Researcher: The site on this STAS domain-containing protein mixes exposed hydrophobic side chains with charged ones, so a binder has to cover the greasy surface without stranding a charge away from water. The binder is a nanobody, and each chain is numbered sequentially, not by an antibody scheme.

The target is: MGTQGEASSAAVGTAPGLTVSPLPGLDGVRAAGEIGLATRGTWQRALEQAVRVDGDVHVDMSGVSFVDVDGARVLADAAGRLPEGRRLVLHRPPATLRRVLEMFWPDQPAIEVSKS

The starting nanobody is: QLQLQESGPGLVKPSETLSLTCTVSGGPVITRGTKLGWIRQPPGKGLEWIGHINDSGSTDYEPSLENRVTISVDTSKNQFSLKLSSVTAADTAVYYCARGSKKTSTSHRGQGTLVTVSS

Structure prediction before any mutation:
Amino acid sequence: MGTQGEASSAAVGTAPGLTVSPLPGLDGVRAAGEIGLATRGTWQRALEQAVRVDGDVHVDMSGVSFVDVDGARVLADAAGRLPEGRRLVLHRPPATLRRVLEMFWPDQPAIEVSKS
Amino acid sequence: QLQLQESGPGLVKPSETLSLTCTVSGGPVITRGTKLGWIRQPPGKGLEWIGHINDSGSTDYEPSLENRVTISVDTSKNQFSLKLSSVTAADTAVYYCARGSKKTSTSHRGQGTLVTVSS
Repeated sequence: MGTQGEASSAAVGTAPGLTVSPLPGLDGVRAAGEIGLATRGTWQRALEQAVRVDGDVHVDMSGVSFVDVDGARVLADAAGRLPEGRRLVLHRPPATLRRVLEMFWPDQPAIEVSKS
Repeated sequence: QLQLQESGPGLVKPSETLSLTCTVSGGPVITRGTKLGWIRQPPGKGLEWIGHINDSGSTDYEPSLENRVTISVDTSKNQFSLKLSSVTAADTAVYYCARGSKKTSTSHRGQGTLVTVSS
């Protein structure tokens, strides 16, 4: 068990098929693997924790090979809990995720897709 | 108030074309900023995006399905449709139609219809 500081903002999740870990140098997380039914709980808990910061939240998805519609809903729900003016910034999301967000959350100002 | 209802055969034979229709009530099927689409949930799996068509007629499909999928709109009947050709057992799923509007920041989904692909 490490220090108390790591448990407050760096604690993320791991499940078979998905790893969510803290981003170095930014408030947020990096996800690698698949976001689907078997990993839904891990994904949801990680994002619920990640949005407990005072600024924008960054989500690096460059290691994500698959996201289902409910995985996109988890992102939208987390973004909806952010105070006005704060954003959830997606880095390198799968193309399918962008299309699902456009369809089901077509004007979600709290979600931003970063140009890497 | 705006509602979507799927209709079509619940059983399709392998190699044939799955054909579903979504009827929109309580408002026009398509307006500026609208995307109309289909998603599905195979047994034991999560909801998968199939594709959508926007108000200009441009389509965007899940890459693995792209060469088998057609989504089209019939404004005279206030409907849109899905055709998925050359089906296999892997295409067995509950299919949902969906409508999103950027202008109103809303989305709607039908209640779903089970399509079984079985010989």

Modeller: Every structure here, and every verdict on whether binding rises, falls or holds, is computed rather than measured. Each step compares one nanobody substitution with the parent, the best design up to that point.

Researcher: In CDR3, S107 rests against target F104 and hydrogen-bonds to its backbone. How does S107L affect the thermodynamic favourability of binding?

Modeller: It is predicted to go down, so serine stays. Leucine still lies against target F104, but the hydrogen bond is gone and the binder shifts. Extra hydrophobic surface apparently does not make up for losing the small hydroxyl side chain.

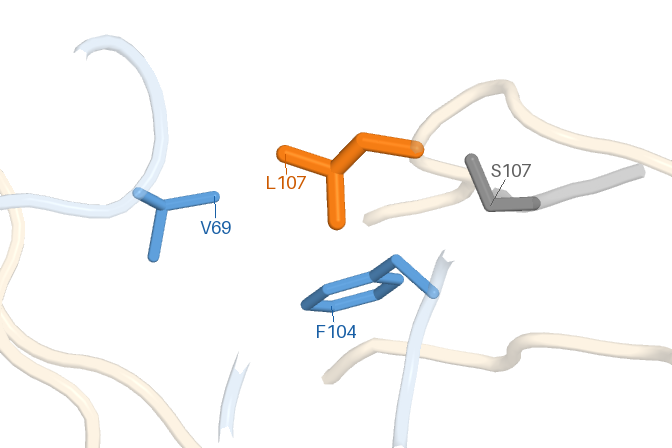
S107L near target V69 and F104, with the old binder laid onto the new pose; the old side chain is gray, the new one orange and target residues blue. Each close-up shows one of several predicted models, with close polar atoms joined by dashes; the discussion ignores those that don't recur across predictions.

Researcher: G100, also in CDR3, just grazes target M103. Judge the G100Y variant: does binding drop?

Modeller: Yes, predicted binding drops, and glycine is kept. The variant has no reliable placement on the target. The ring may lack room, or the loop may need glycine's flexibility.

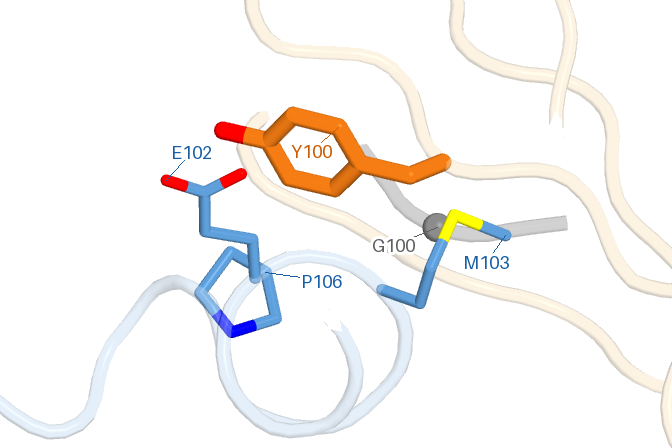
G100Y with target E102, M103 and P106.

Researcher: D60 in CDR2 lies against target R99 and forms a salt bridge with it. Does D60I make the association less stable?

Modeller: Yes, the modelled association becomes less stable, and the parent stands. No trustworthy bound arrangement emerges, but isoleucine cannot pair with arginine's positive charge, so losing the salt bridge is a likely cause.

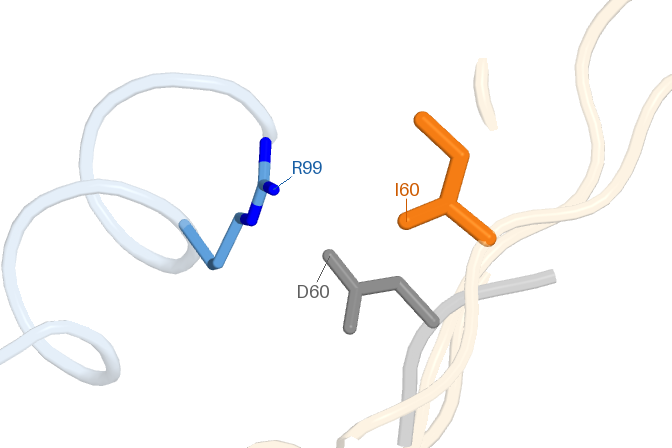
D60I beside target R99.

Researcher: G37 in CDR1 makes only glancing contact with target M103. Assume G37I is introduced. Is binding predicted to drop?

Modeller: Yes, and steeply, so it is discarded. The complex cannot be modelled with confidence. A branched side chain may take up space needed for target M103 to approach.

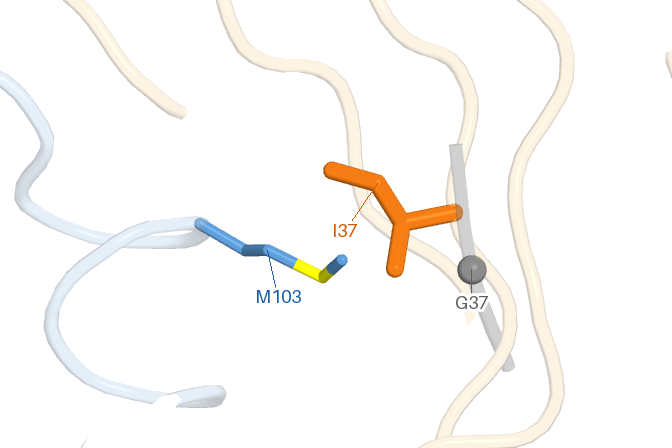
G37I beside target M103.

Researcher: S101 in CDR3 brushes target P106. Does S101D tend to improve or spoil binding?

Modeller: It improves predicted binding, and D101 is carried forward. The aspartate makes no consistent contact with the target, so the contacts do not explain the gain.

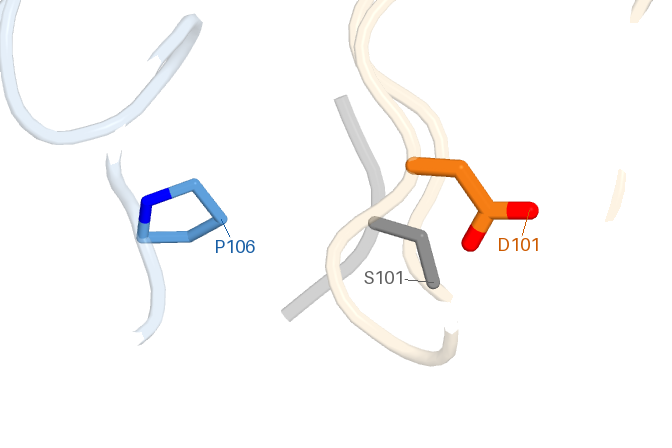
S101D with target P106.

Researcher: K35 in CDR1 lies against target E102 and M103. Is K35V an upgrade over the parent?

Modeller: No, it is a large predicted downgrade, and lysine stays. The variant's position on the target is uncertain. Valine probably lacks the reach to cover the methionine, and it offers no positive charge near the glutamate.

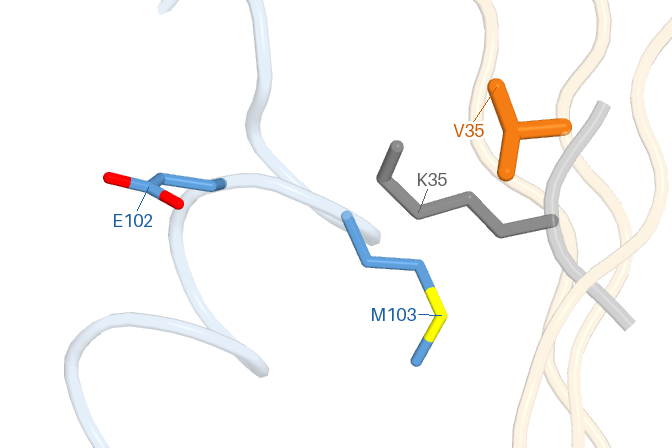
K35V with target E102 and M103.

Researcher: Back to G37 and its light touch on target M103. What does G37S do to the favourability of binding?

Modeller: Computed favourability falls sharply, leaving the parent unchanged. No dependable pose is found. Serine is small and polar, which suggests that the trouble here extends beyond large hydrophobic groups.

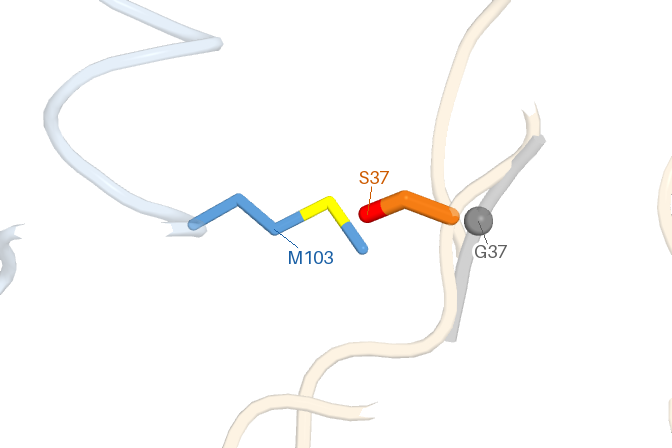
G37S laid onto the earlier design's pose, with target M103.

Researcher: Judge G37W, which puts an indole on that same glycine at the edge of target M103. Does binding drop?

Modeller: Yes, it drops heavily in the prediction, and glycine remains. There is no convincing docked structure. If serine is already too much side chain, tryptophan would plausibly be too.

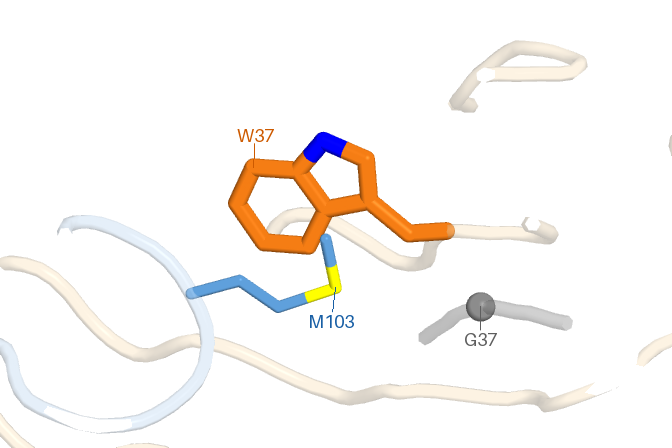
G37W beside target M103.

Researcher: K35Q puts a neutral amide in place of the lysine that meets target E102 and M103. Does it make the association less stable?

Modeller: Yes, far less stable as modelled, so it is not kept. Glutamine holds no steady target contact. Binder S107 regains a hydrogen bond to the backbone of target F104, but W49 and E62 lose their contacts with target T96, and D60 no longer packs against target R99. Taken with valine, this suggests that lysine's length, charge or both help seat the wider interface.

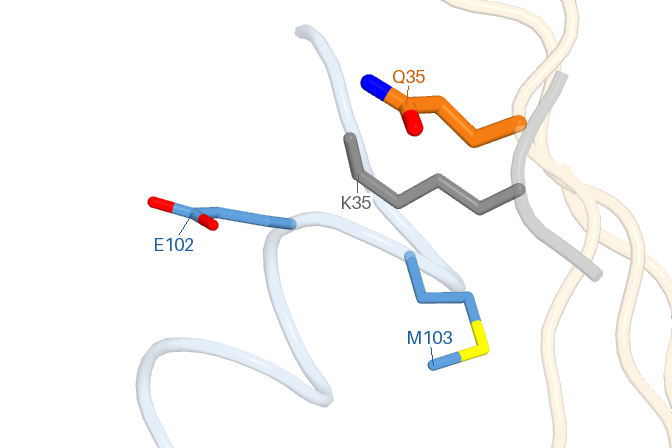
K35Q with target E102 and M103.

Researcher: Assume G37F is introduced, placing a phenyl ring where glycine skims target M103. Is binding predicted to drop?

Modeller: Yes, by a wide margin, and the parent holds. The variant has no credible pose. A ring might seem suited to the target's nearby methionine and phenylalanine, but matching chemistry probably cannot help without space.

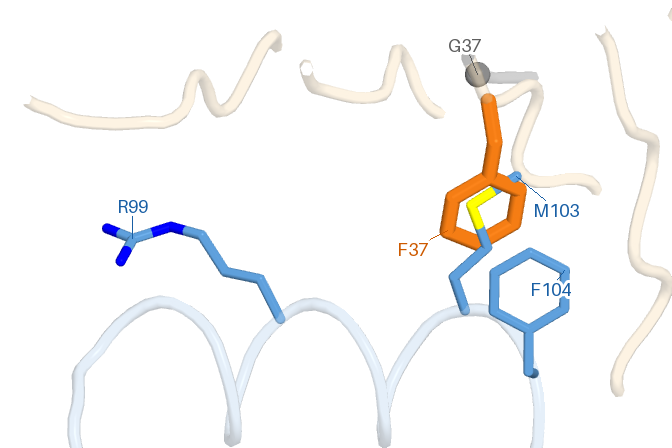
G37F laid onto the earlier design's pose, with target R99, M103 and F104.

Researcher: A98 in CDR3 sits against target F104. Does A98F tend to improve or spoil binding?

Modeller: It is expected to spoil it badly, so alanine stays. The bound geometry is unresolved. The likely reading is that alanine's methyl leaves room for the target's ring, while a second ring competes for that room.

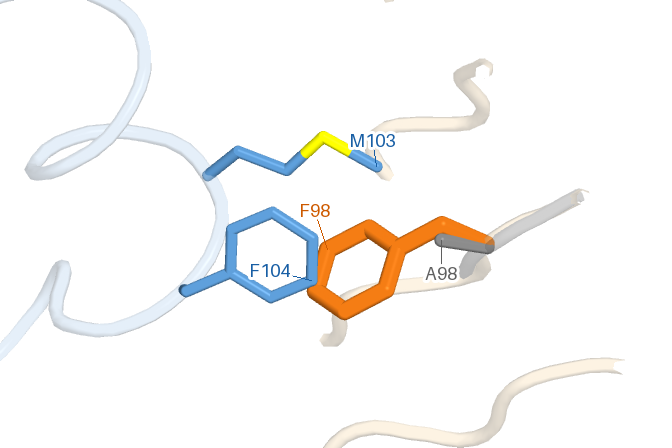
A98F laid onto the earlier design's pose, with target M103 and F104.

Researcher: In the current parent, S105 of CDR3 only just reaches target D107. Is S105N an upgrade?

Modeller: Yes, it is a predicted upgrade, and N105 joins D101 in the parent. Asparagine packs against target D107 and hydrogen-bonds to its backbone. The longer polar side chain may span a gap that serine bridges poorly.

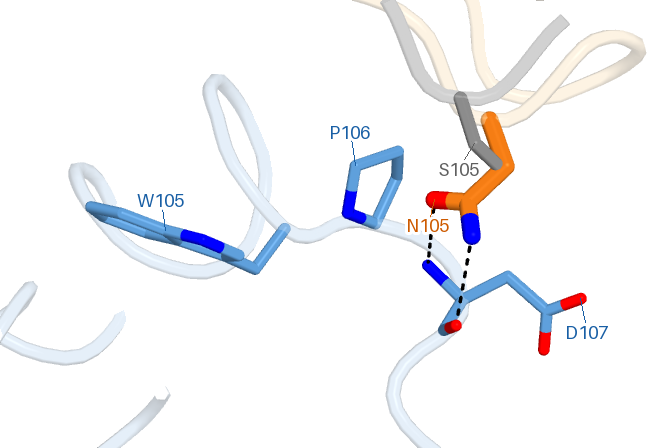
S105N with target W105, P106 and D107.

Researcher: In this parent, G37 still has marginal contact with target M103. How is the favourability of binding affected by G37V?

Modeller: It goes far down in the prediction, and the substitution is dropped. Again the binder cannot be placed reliably. Small, branched and aromatic replacements all fare badly, so the position seems to need either glycine's lack of bulk or its backbone freedom.

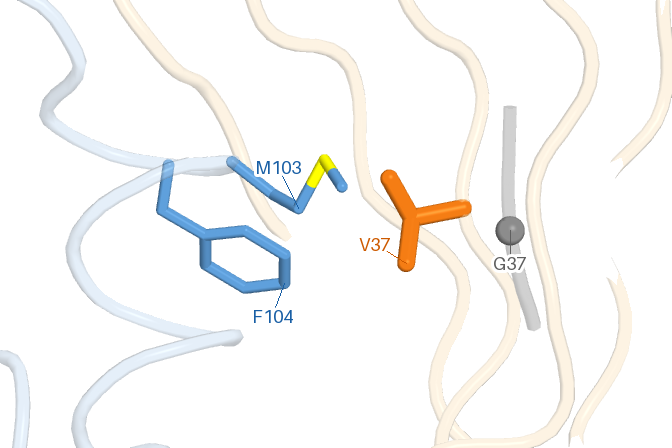
G37V with target M103 and F104.

Researcher: Its CDR1 neighbour L36 also grazes target M103. Judge L36P: does binding drop?

Modeller: No, predicted binding climbs, and P36 is carried forward. Proline touches target M103 just as lightly, so the contacts offer no explanation. Its ring restricts the backbone and might hold binder K35 and G37 in a useful arrangement.

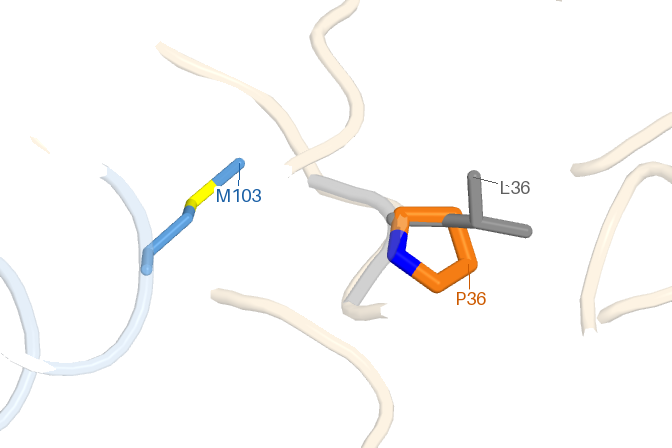
L36P beside target M103.

Researcher: Does P36W, replacing that proline at the fringe of target M103, make the association less stable?

Modeller: Yes, the computed association is less stable, so proline stays. Despite its size, tryptophan still only brushes target M103. With leucine, proline and tryptophan all making so little contact, this position may act through the binder's own shape.

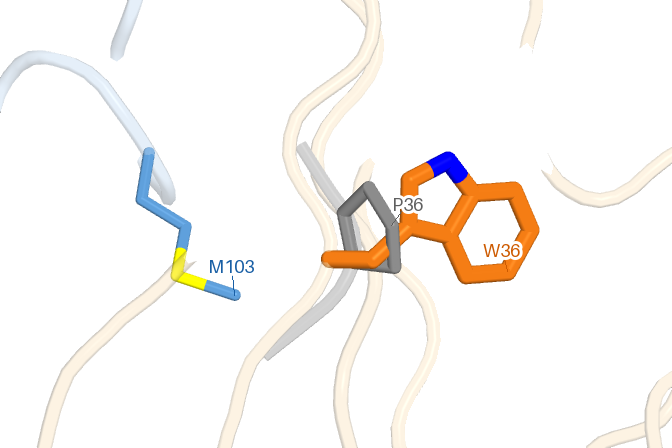
P36W beside target M103.

Researcher: Binder N105 now rests against target D107, without a clear hydrogen bond. Assume N105Y is introduced. Is binding predicted to drop?

Modeller: Yes, it is predicted to drop, and asparagine is retained. Tyrosine both packs against target D107 and hydrogen-bonds to it, so the contacts do not account for the loss. Asparagine may simply be a better size than either serine or tyrosine.

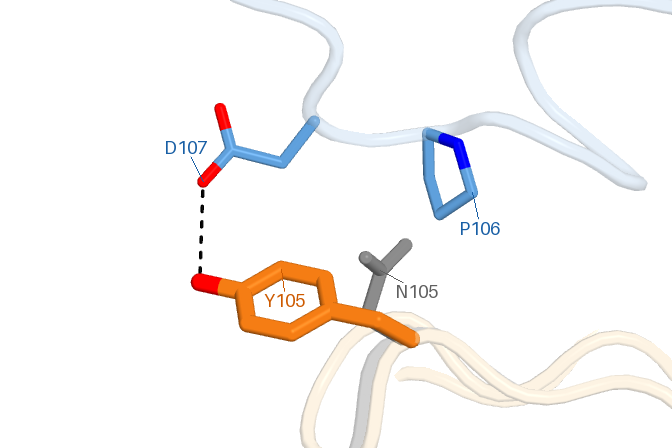
N105Y with target P106 and D107.

Researcher: Binder D101 makes faint contact with target P106 in this parent. Does the charge reversal D101R tend to improve or spoil binding?

Modeller: It spoils predicted binding, and aspartate stays. Arginine has the same faint contact, and binder N105 gains packing against target W105, neither of which explains a decline. Since aspartate outperforms both serine and arginine, negative charge may help through longer-range electrostatics or the shape of CDR3.

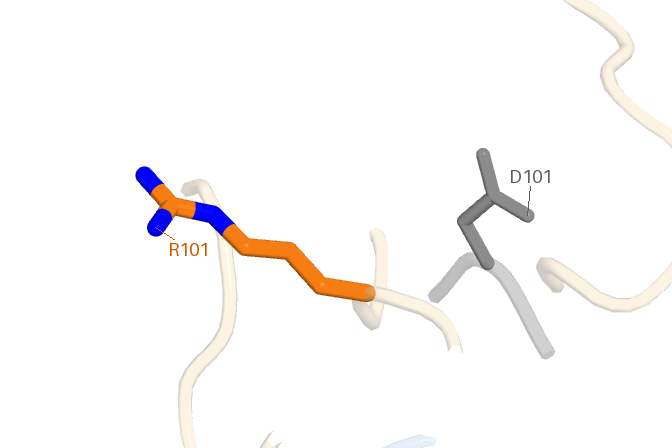
D101R, with no target residue close enough to be drawn.

Researcher: Which design comes out best overall?

Modeller: The one carrying L36P, S101D and S105N. It is predicted to bind far better than the start, and its interface is modelled with confidence.

Its sequence is: QLQLQESGPGLVKPSETLSLTCTVSGGPVITRGTKPGWIRQPPGKGLEWIGHINDSGSTDYEPSLENRVTISVDTSKNQFSLKLSSVTAADTAVYYCARGDKKTNTSHRGQGTLVTVSS

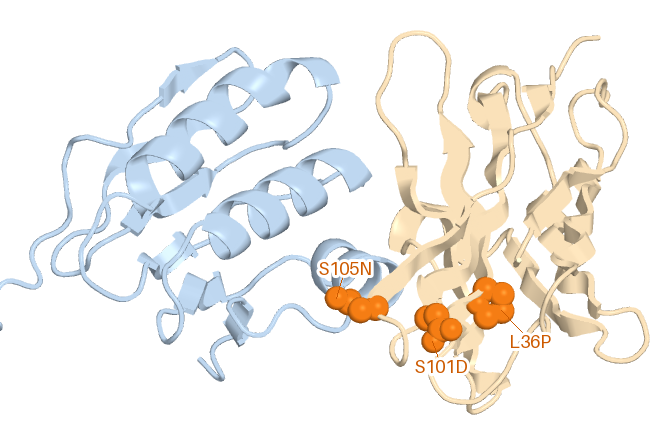
The whole final complex, with the target pale blue, the binder pale orange and the side chains that differ from the start as orange spheres.

Researcher: What does this target want from a binder?

Modeller: The predictions favour a close fit around target M103 and F104, bordered by complementary charges. Binder K35 and H52 meet the methionine, while I39, A98 and S107 meet the phenylalanine. The favoured binder keeps glycine at 37 and 100 and small side chains at 98 and 107. It also keeps the long, positive K35 beside target E102 and the acidic D60 paired with target R99.

The framework supplies much of the remaining modelled interface, although no step tests it. L47 makes a backbone hydrogen bond with target V69, E48 lies against target F66, W49 covers target T96, R99 and V100, and E62 hydrogen-bonds to target T96.

The predicted gains come at the margins, from proline at binder position 36, aspartate at 101 and asparagine at 105. The predictions argue against giving position 37 a side chain, removing the charged residues at 35 and 60, or reversing the charge at 101. They also disfavour adding bulk just because the target surface is hydrophobic: every aromatic substitution tried lowers predicted binding.